# A minibinder for a Paramecium peptidase C39-like protein

The target is a peptidase C39-like domain-containing protein from Paramecium.

Target sequence, possibly a single domain: MGSFKYTVLILILLSTYGWGYKLRSITAYQNCDIKWGKEQLNNNSSKTICSNGSLLSCLSMILQTSSKPINSRAVNPAVLNKYLMNNNGYKQGDEINFSALSNIGVVFVKTVSDLKQAQDYFNSNHYIVLNLNYGKNYGVLIGFDDSDKSNVAYYINNPIVPSQTKVEAKDISVAIIFKAL

Starting binder sequence: MSLTDKAIEEIRSLPDEEQEELAKIAQAQAKLNDEKGTYLSRAQFRVKIAVIEDIRKRAAAKQ

All structures and effects on binding here are computed predictions, not measurements.

## Helix 3 and the loop before it

Q: Binder R56, in helix 3, hydrogen-bonds to target N157, T165 and the backbone of I156, and rests against S163. Is R56Y likely to hurt the interaction?

A: Yes, predicted binding is far worse, and the starting design remains the current lead. The mutant cannot be placed reliably on the target. A rigid tyrosine probably cannot reproduce the hydrogen bonds of arginine's long, flexible side chain.

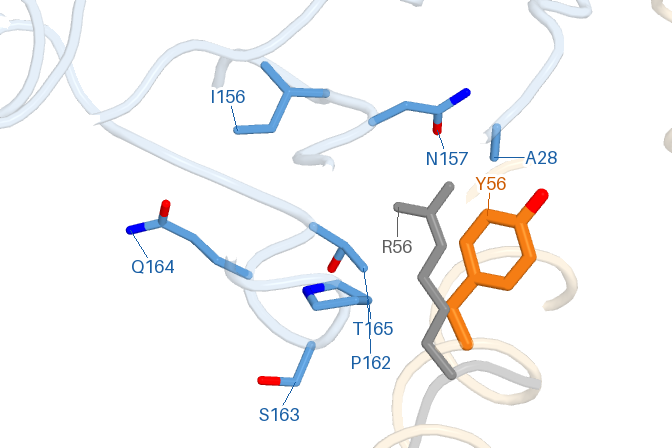
R56Y, with the old side chain in gray, the new one in orange, and target residues including I156, N157 and T165 in blue. Dashes in these pictures mark polar contacts in a single prediction; some don't hold up in repeat predictions, and the text doesn't count them.

Q: Binder T38, in the loop before helix 3, only grazes target T16. Hypothetically, would T38S make this binder worse at binding the target or better?

A: Neither, by prediction, so T38 stays. Serine grazes target T16 too, suggesting that threonine's methyl group matters little. Binder E18 loses its salt bridge to target K5 at no evident cost.

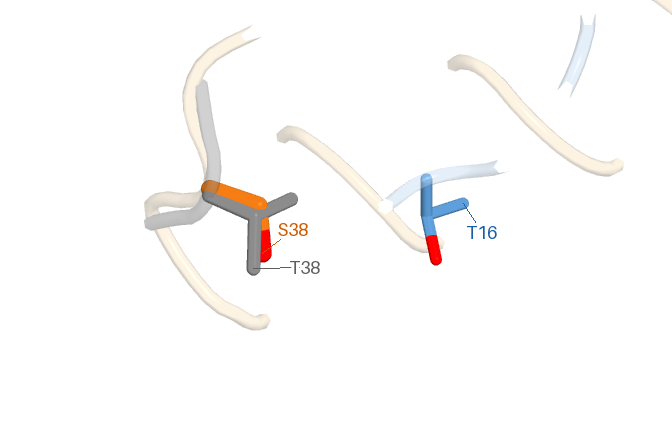
T38S beside target T16.

Q: Is R56Q favourable, given the binder arginine's hydrogen bonds to target I156, N157 and T165?

A: No, it is predicted to be strongly unfavourable and is dropped. Glutamine still hydrogen-bonds to target N157, but only packs against T165 and loses the bond to I156. It is probably too short to stand in for arginine, and gains elsewhere, including a salt bridge from binder D34 to target K22, do not compensate.

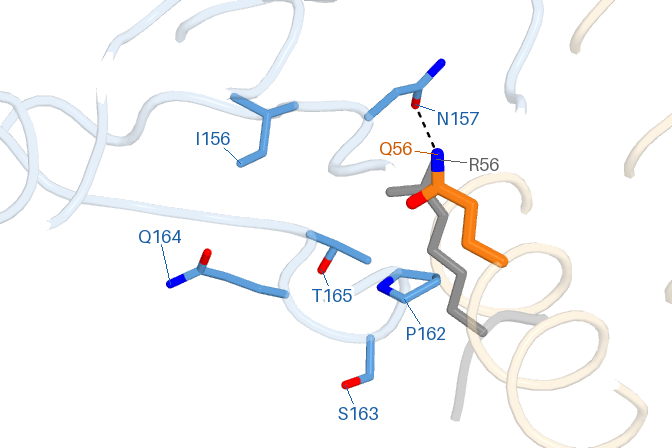
R56Q near target I156, N157 and T165.

Q: Binder L40 pairs its backbone with target W19 and Y21 and touches Y21 and L23. Binder F45 nestles among target Y21, K22, L23, G143, F144 and Y155, while binder I52 brushes target I142 and T165. Are L40M, F45W and I52F together likely to hurt?

A: Yes, modelled binding falls sharply, and none is kept. No dependable bound arrangement emerges. The larger rings may crowd the interface, but no single mutation can be blamed.

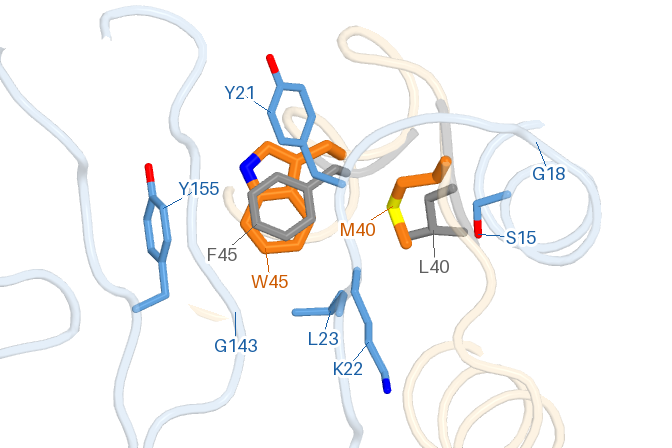
F45W and L40M among target residues including Y21, L23, G143 and Y155.

Q: Suppose binder R56, with its hydrogen bonds to target I156, N157 and T165, becomes valine. Would R56V leave this binder worse at holding the target or better?

A: Far worse, the prediction says, so R56 stays. This mutant has no reliable placement. Valine's short side chain cannot hydrogen-bond, and the tyrosine, glutamine and valine results together suggest a need for arginine's reach and donor groups.

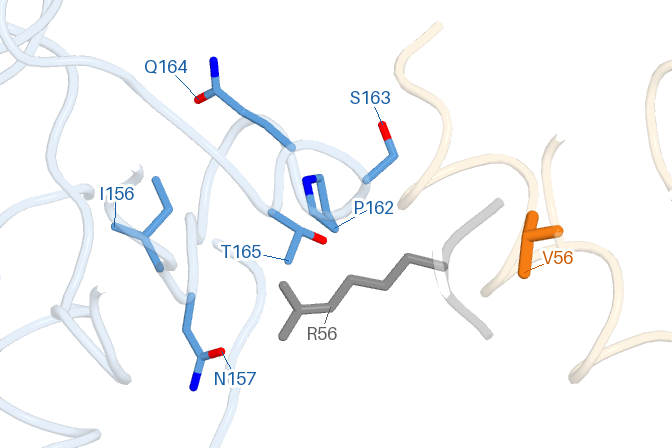
R56V laid onto the current lead's pose, near target I156, N157 and T165.

Q: Binder loop residue Y39 lies against target W19, Y21 and K22, pairs its backbone with target G18, and hydrogen-bonds to the backbone of target N123. Is Y39W favourable?

A: It is predicted to be neutral and is not adopted. Tryptophan loses those hydrogen bonds but packs against target G20, Y21, K22 and N123. Its broad ring may offset the loss, or the bonds may have contributed little.

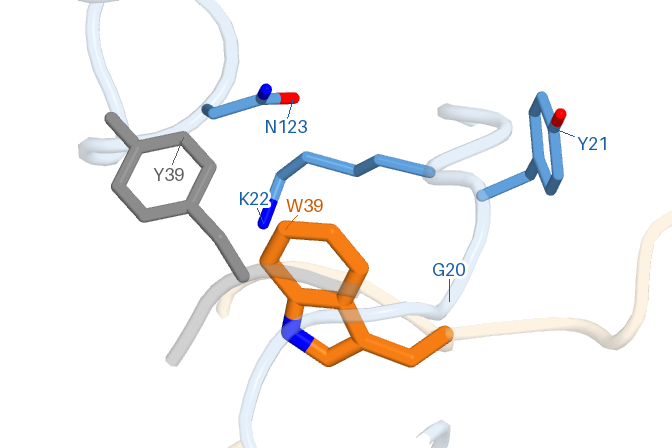
Y39W near target G20, Y21, K22 and N123, with the old binder laid onto the new pose.

## The target's N-terminal helix and its strand surface

Q: In binder helix 1, A7 touches target V8, and E10 skims target K5 and V8. In binder helix 2, L22 rests on target Y6. Are A7H, E10D and L22F together likely to hurt?

A: No, the computed interaction stays about the same, and the current lead stands. Binder H7 meets target L9 and I12, binder D10 touches target L9 and forms a salt bridge with K5, and binder F22 covers target Y6, L9, I10 and L13. Meanwhile, binder E18 and V47 lose target K5 and I12, respectively. Gains and losses may cancel, though the mutations cannot be judged separately.

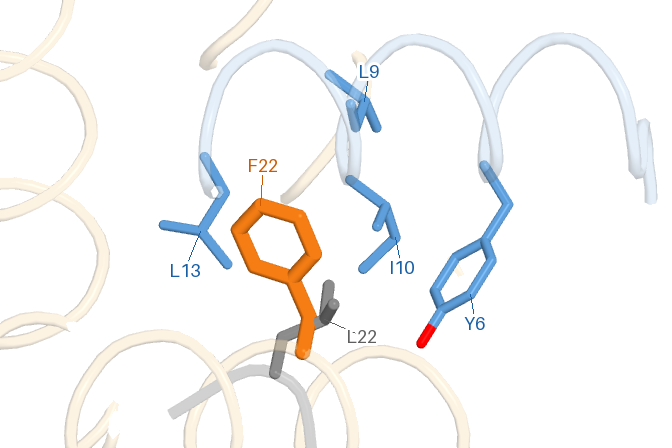
L22F beside target Y6, L9, I10 and L13.

Q: Binder I52, in helix 3, makes only glancing contact with target I142 and T165. Would I52T make this binder worse at binding the target or better?

A: Far worse in the prediction, so I52 stays. Threonine holds no consistent target contact. Binder E18 and V47 lose their partners K5 and I12 on the target, but that also happens in the previous, neutral mutant, so the contacts explain little. A polar residue less suited to helices may unsettle helix 3.

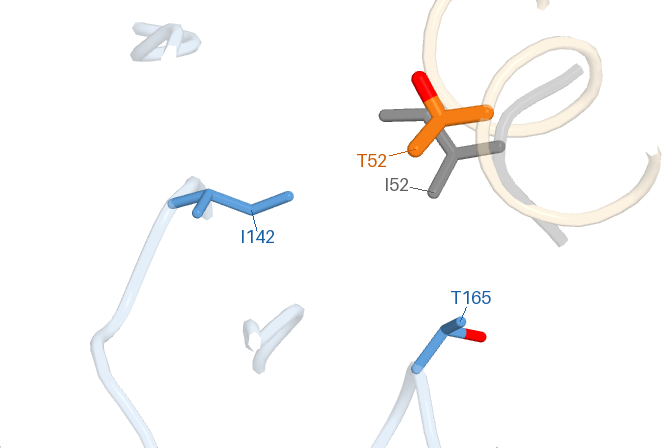
I52T near target I142 and T165.

Q: Binder E10 scarcely reaches target K5 and V8. Is E10Y a favourable change?

A: It is computed to be neutral and is not kept. Tyrosine packs against target S3, Y6 and I10 and hydrogen-bonds to T7. The binder shifts, bringing its I11 and L22 onto target I10 while its E18 and V47 leave target K5 and I12. The target helix seems to accept different packing arrangements about equally.

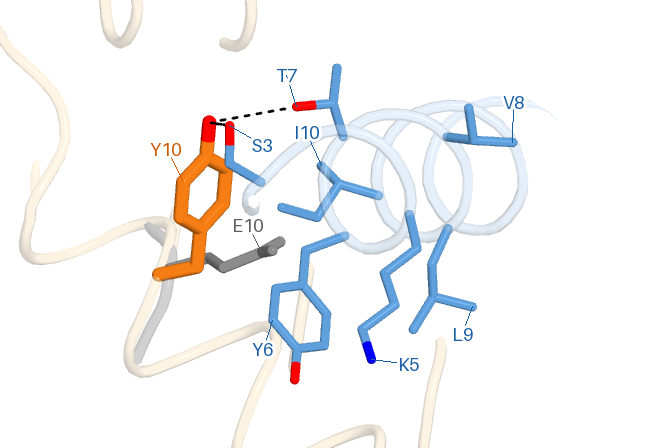
E10Y near target residues including S3, Y6, T7 and I10.

## Helix 3 against target Y21 and L23

Q: Binder K48 lies against target L13 and L23. Is K48N likely to hurt the interaction?

A: No, it is predicted to help, and this mutant becomes the current lead. Asparagine keeps only the contact with target L23. Binder T38 gains target Y17, while the losses include binder L40's backbone bond to target W19. Removing a charge from between leucines may lower the cost of shedding water, though the contacts alone do not explain the gain.

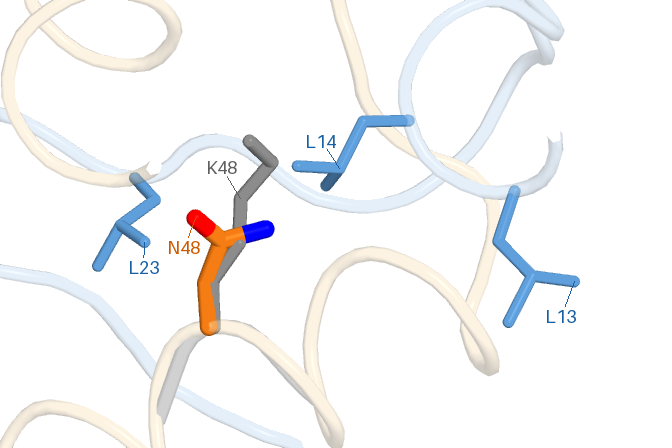
K48N beside target L13, L14 and L23.

Q: Binder R42 rests on target Y21, forms a salt bridge with target D145 and hydrogen-bonds to target S147. Hypothetically, would R42E make this a worse binder for the target or a better one?

A: Better, by prediction, and R42E joins K48N in the current lead. Glutamate retains only the packing against target Y21. Binder L40 regains its backbone bond to target W19, binder D34 gains packing against target S25, and binder T38 leaves target Y17. A better fit along this target loop may outweigh the lost salt bridge, which need not mean that the site prefers a negative charge.

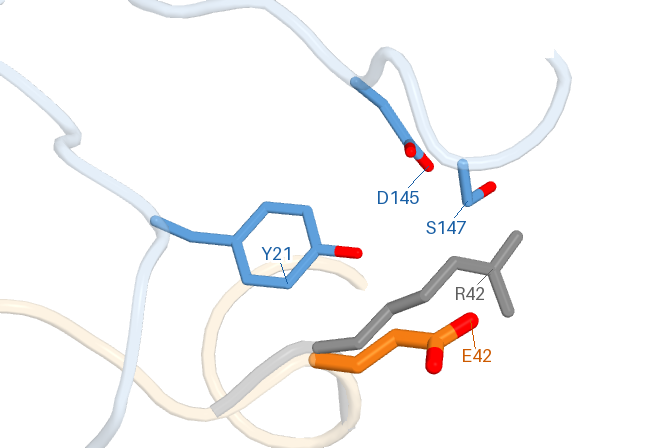
R42E near target Y21, D145 and S147.

## Helix 2 and the loop after it

Q: In the current lead, binder L22 sits against target L9. Is L22K favourable?

A: No, it is predicted to be very unfavourable, so L22 stays. Lysine hardly reaches target L9. Binder D34 loses target S25, and binder L40 loses its bond to target W19, although binder R46 picks up target D145 and S147. A charged group probably suits this hydrophobic helix poorly, whereas phenylalanine is tolerated in the earlier combined mutant.

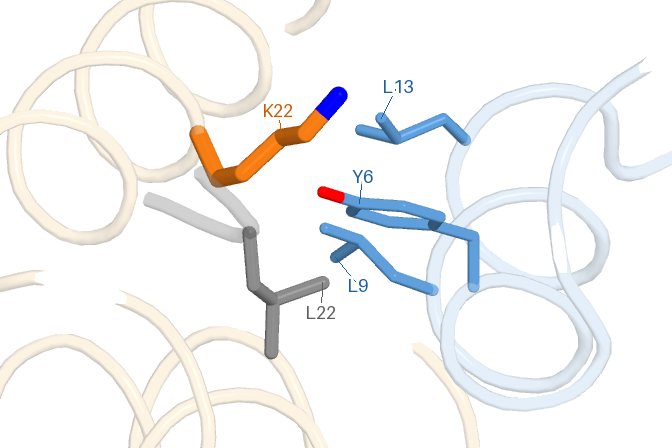
L22K near target Y6, L9 and L13.

Q: Binder A26 lightly brushes target L13. Is A26D likely to hurt?

A: Yes, a large loss of binding is expected, and the mutation is dropped. Aspartate finds no lasting partner and the binder shifts. Its L40 stops packing against target Y21, although its R46 gains a salt bridge to target D145. The likely problem is a carboxylate facing a leucine, with nothing to replace its bonds to water.

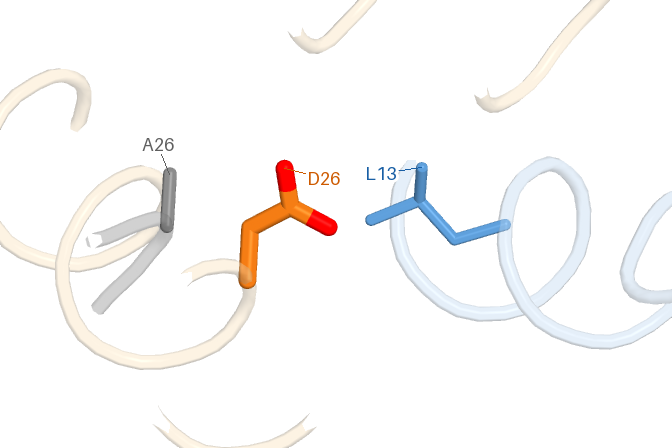
A26D beside target L13.

Q: Binder A30 grazes target S25, binder Y39 lies along target W19 through K22, and binder E42 touches target Y21. Would A30R, Y39E and E42R together leave this binder worse at binding the target or better?

A: Better in the prediction, and this mutant becomes the current lead. Binder R30 packs against target L23, binder E39 hydrogen-bonds to the backbone of target G20, and the restored binder R42 recovers target D145 and S147. The mutant differs from the earlier K48N lead only by A30R and Y39E, so that pair appears helpful, perhaps by gripping the target loop. No individual mutation can take the credit.

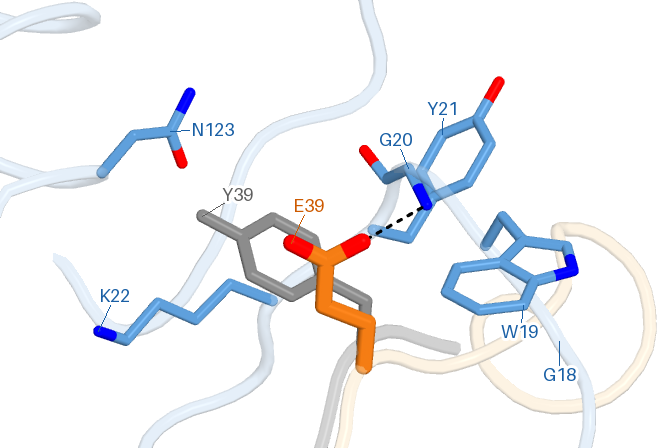
Y39E near target G18 through K22 and N123.

Q: Binder E21 now forms a salt bridge with target K5. Is E21V favourable?

A: No, predicted binding is far worse, so E21 stays. Valine makes no sustained contact with the target. The lost charge pair is a plausible cause, but since binder E18's bridge to the same lysine is dispensable in earlier mutants, valine's weak preference for helices may also matter.

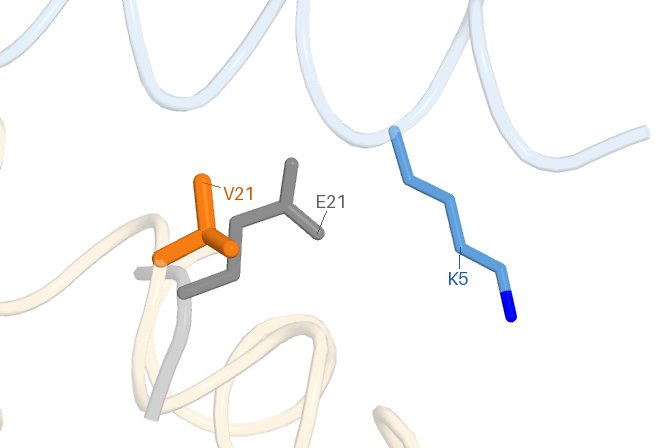
E21V beside target K5.

## The whole interface

The best design carries A30R, Y39E and K48N and is predicted to bind far better than the starting binder, with a confidently modelled interface.

Final binder sequence: MSLTDKAIEEIRSLPDEEQEELAKIAQAQRKLNDEKGTELSRAQFRVNIAVIEDIRKRAAAKQ

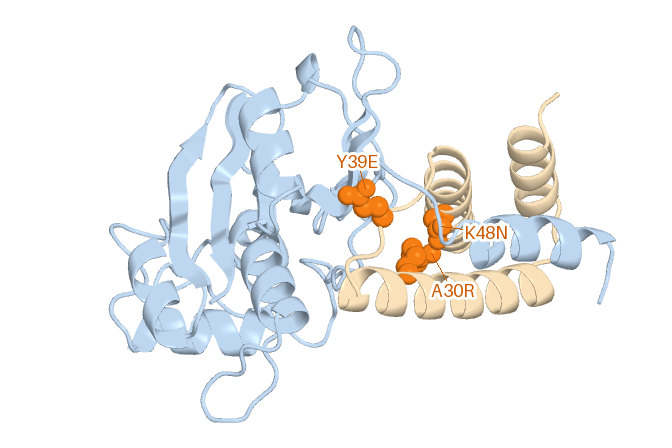
The final complex, with the target in pale blue, the binder in pale orange, and side chains that differ from the start as orange spheres.

In binder helix 3, the predictions favour arginine at 56, reaching target I156, N157 and T165. They also favour isoleucine over threonine at 52 and asparagine over lysine at 48. Binder L40 and F45 supply hydrophobic packing around target Y21 and L23, though neither is tested alone.

Along the target's loop, the favoured binder combines R30 and E39, with its D34 paired to target R24. Binder position 42 accepts either arginine or glutamate. Against the target's N-terminal helix, the predictions favour a hydrophobic residue at binder position 22, a small nonpolar one at 26, and glutamate at 21 beside target K5.

The predictions argue against replacing binder R56, placing charges at 22 or 26, putting valine at 21, or combining L40M with larger rings at 45 and 52. Extra contacts alone do not ensure better predicted binding, and a residue that hardly meets the target can still be costly to change.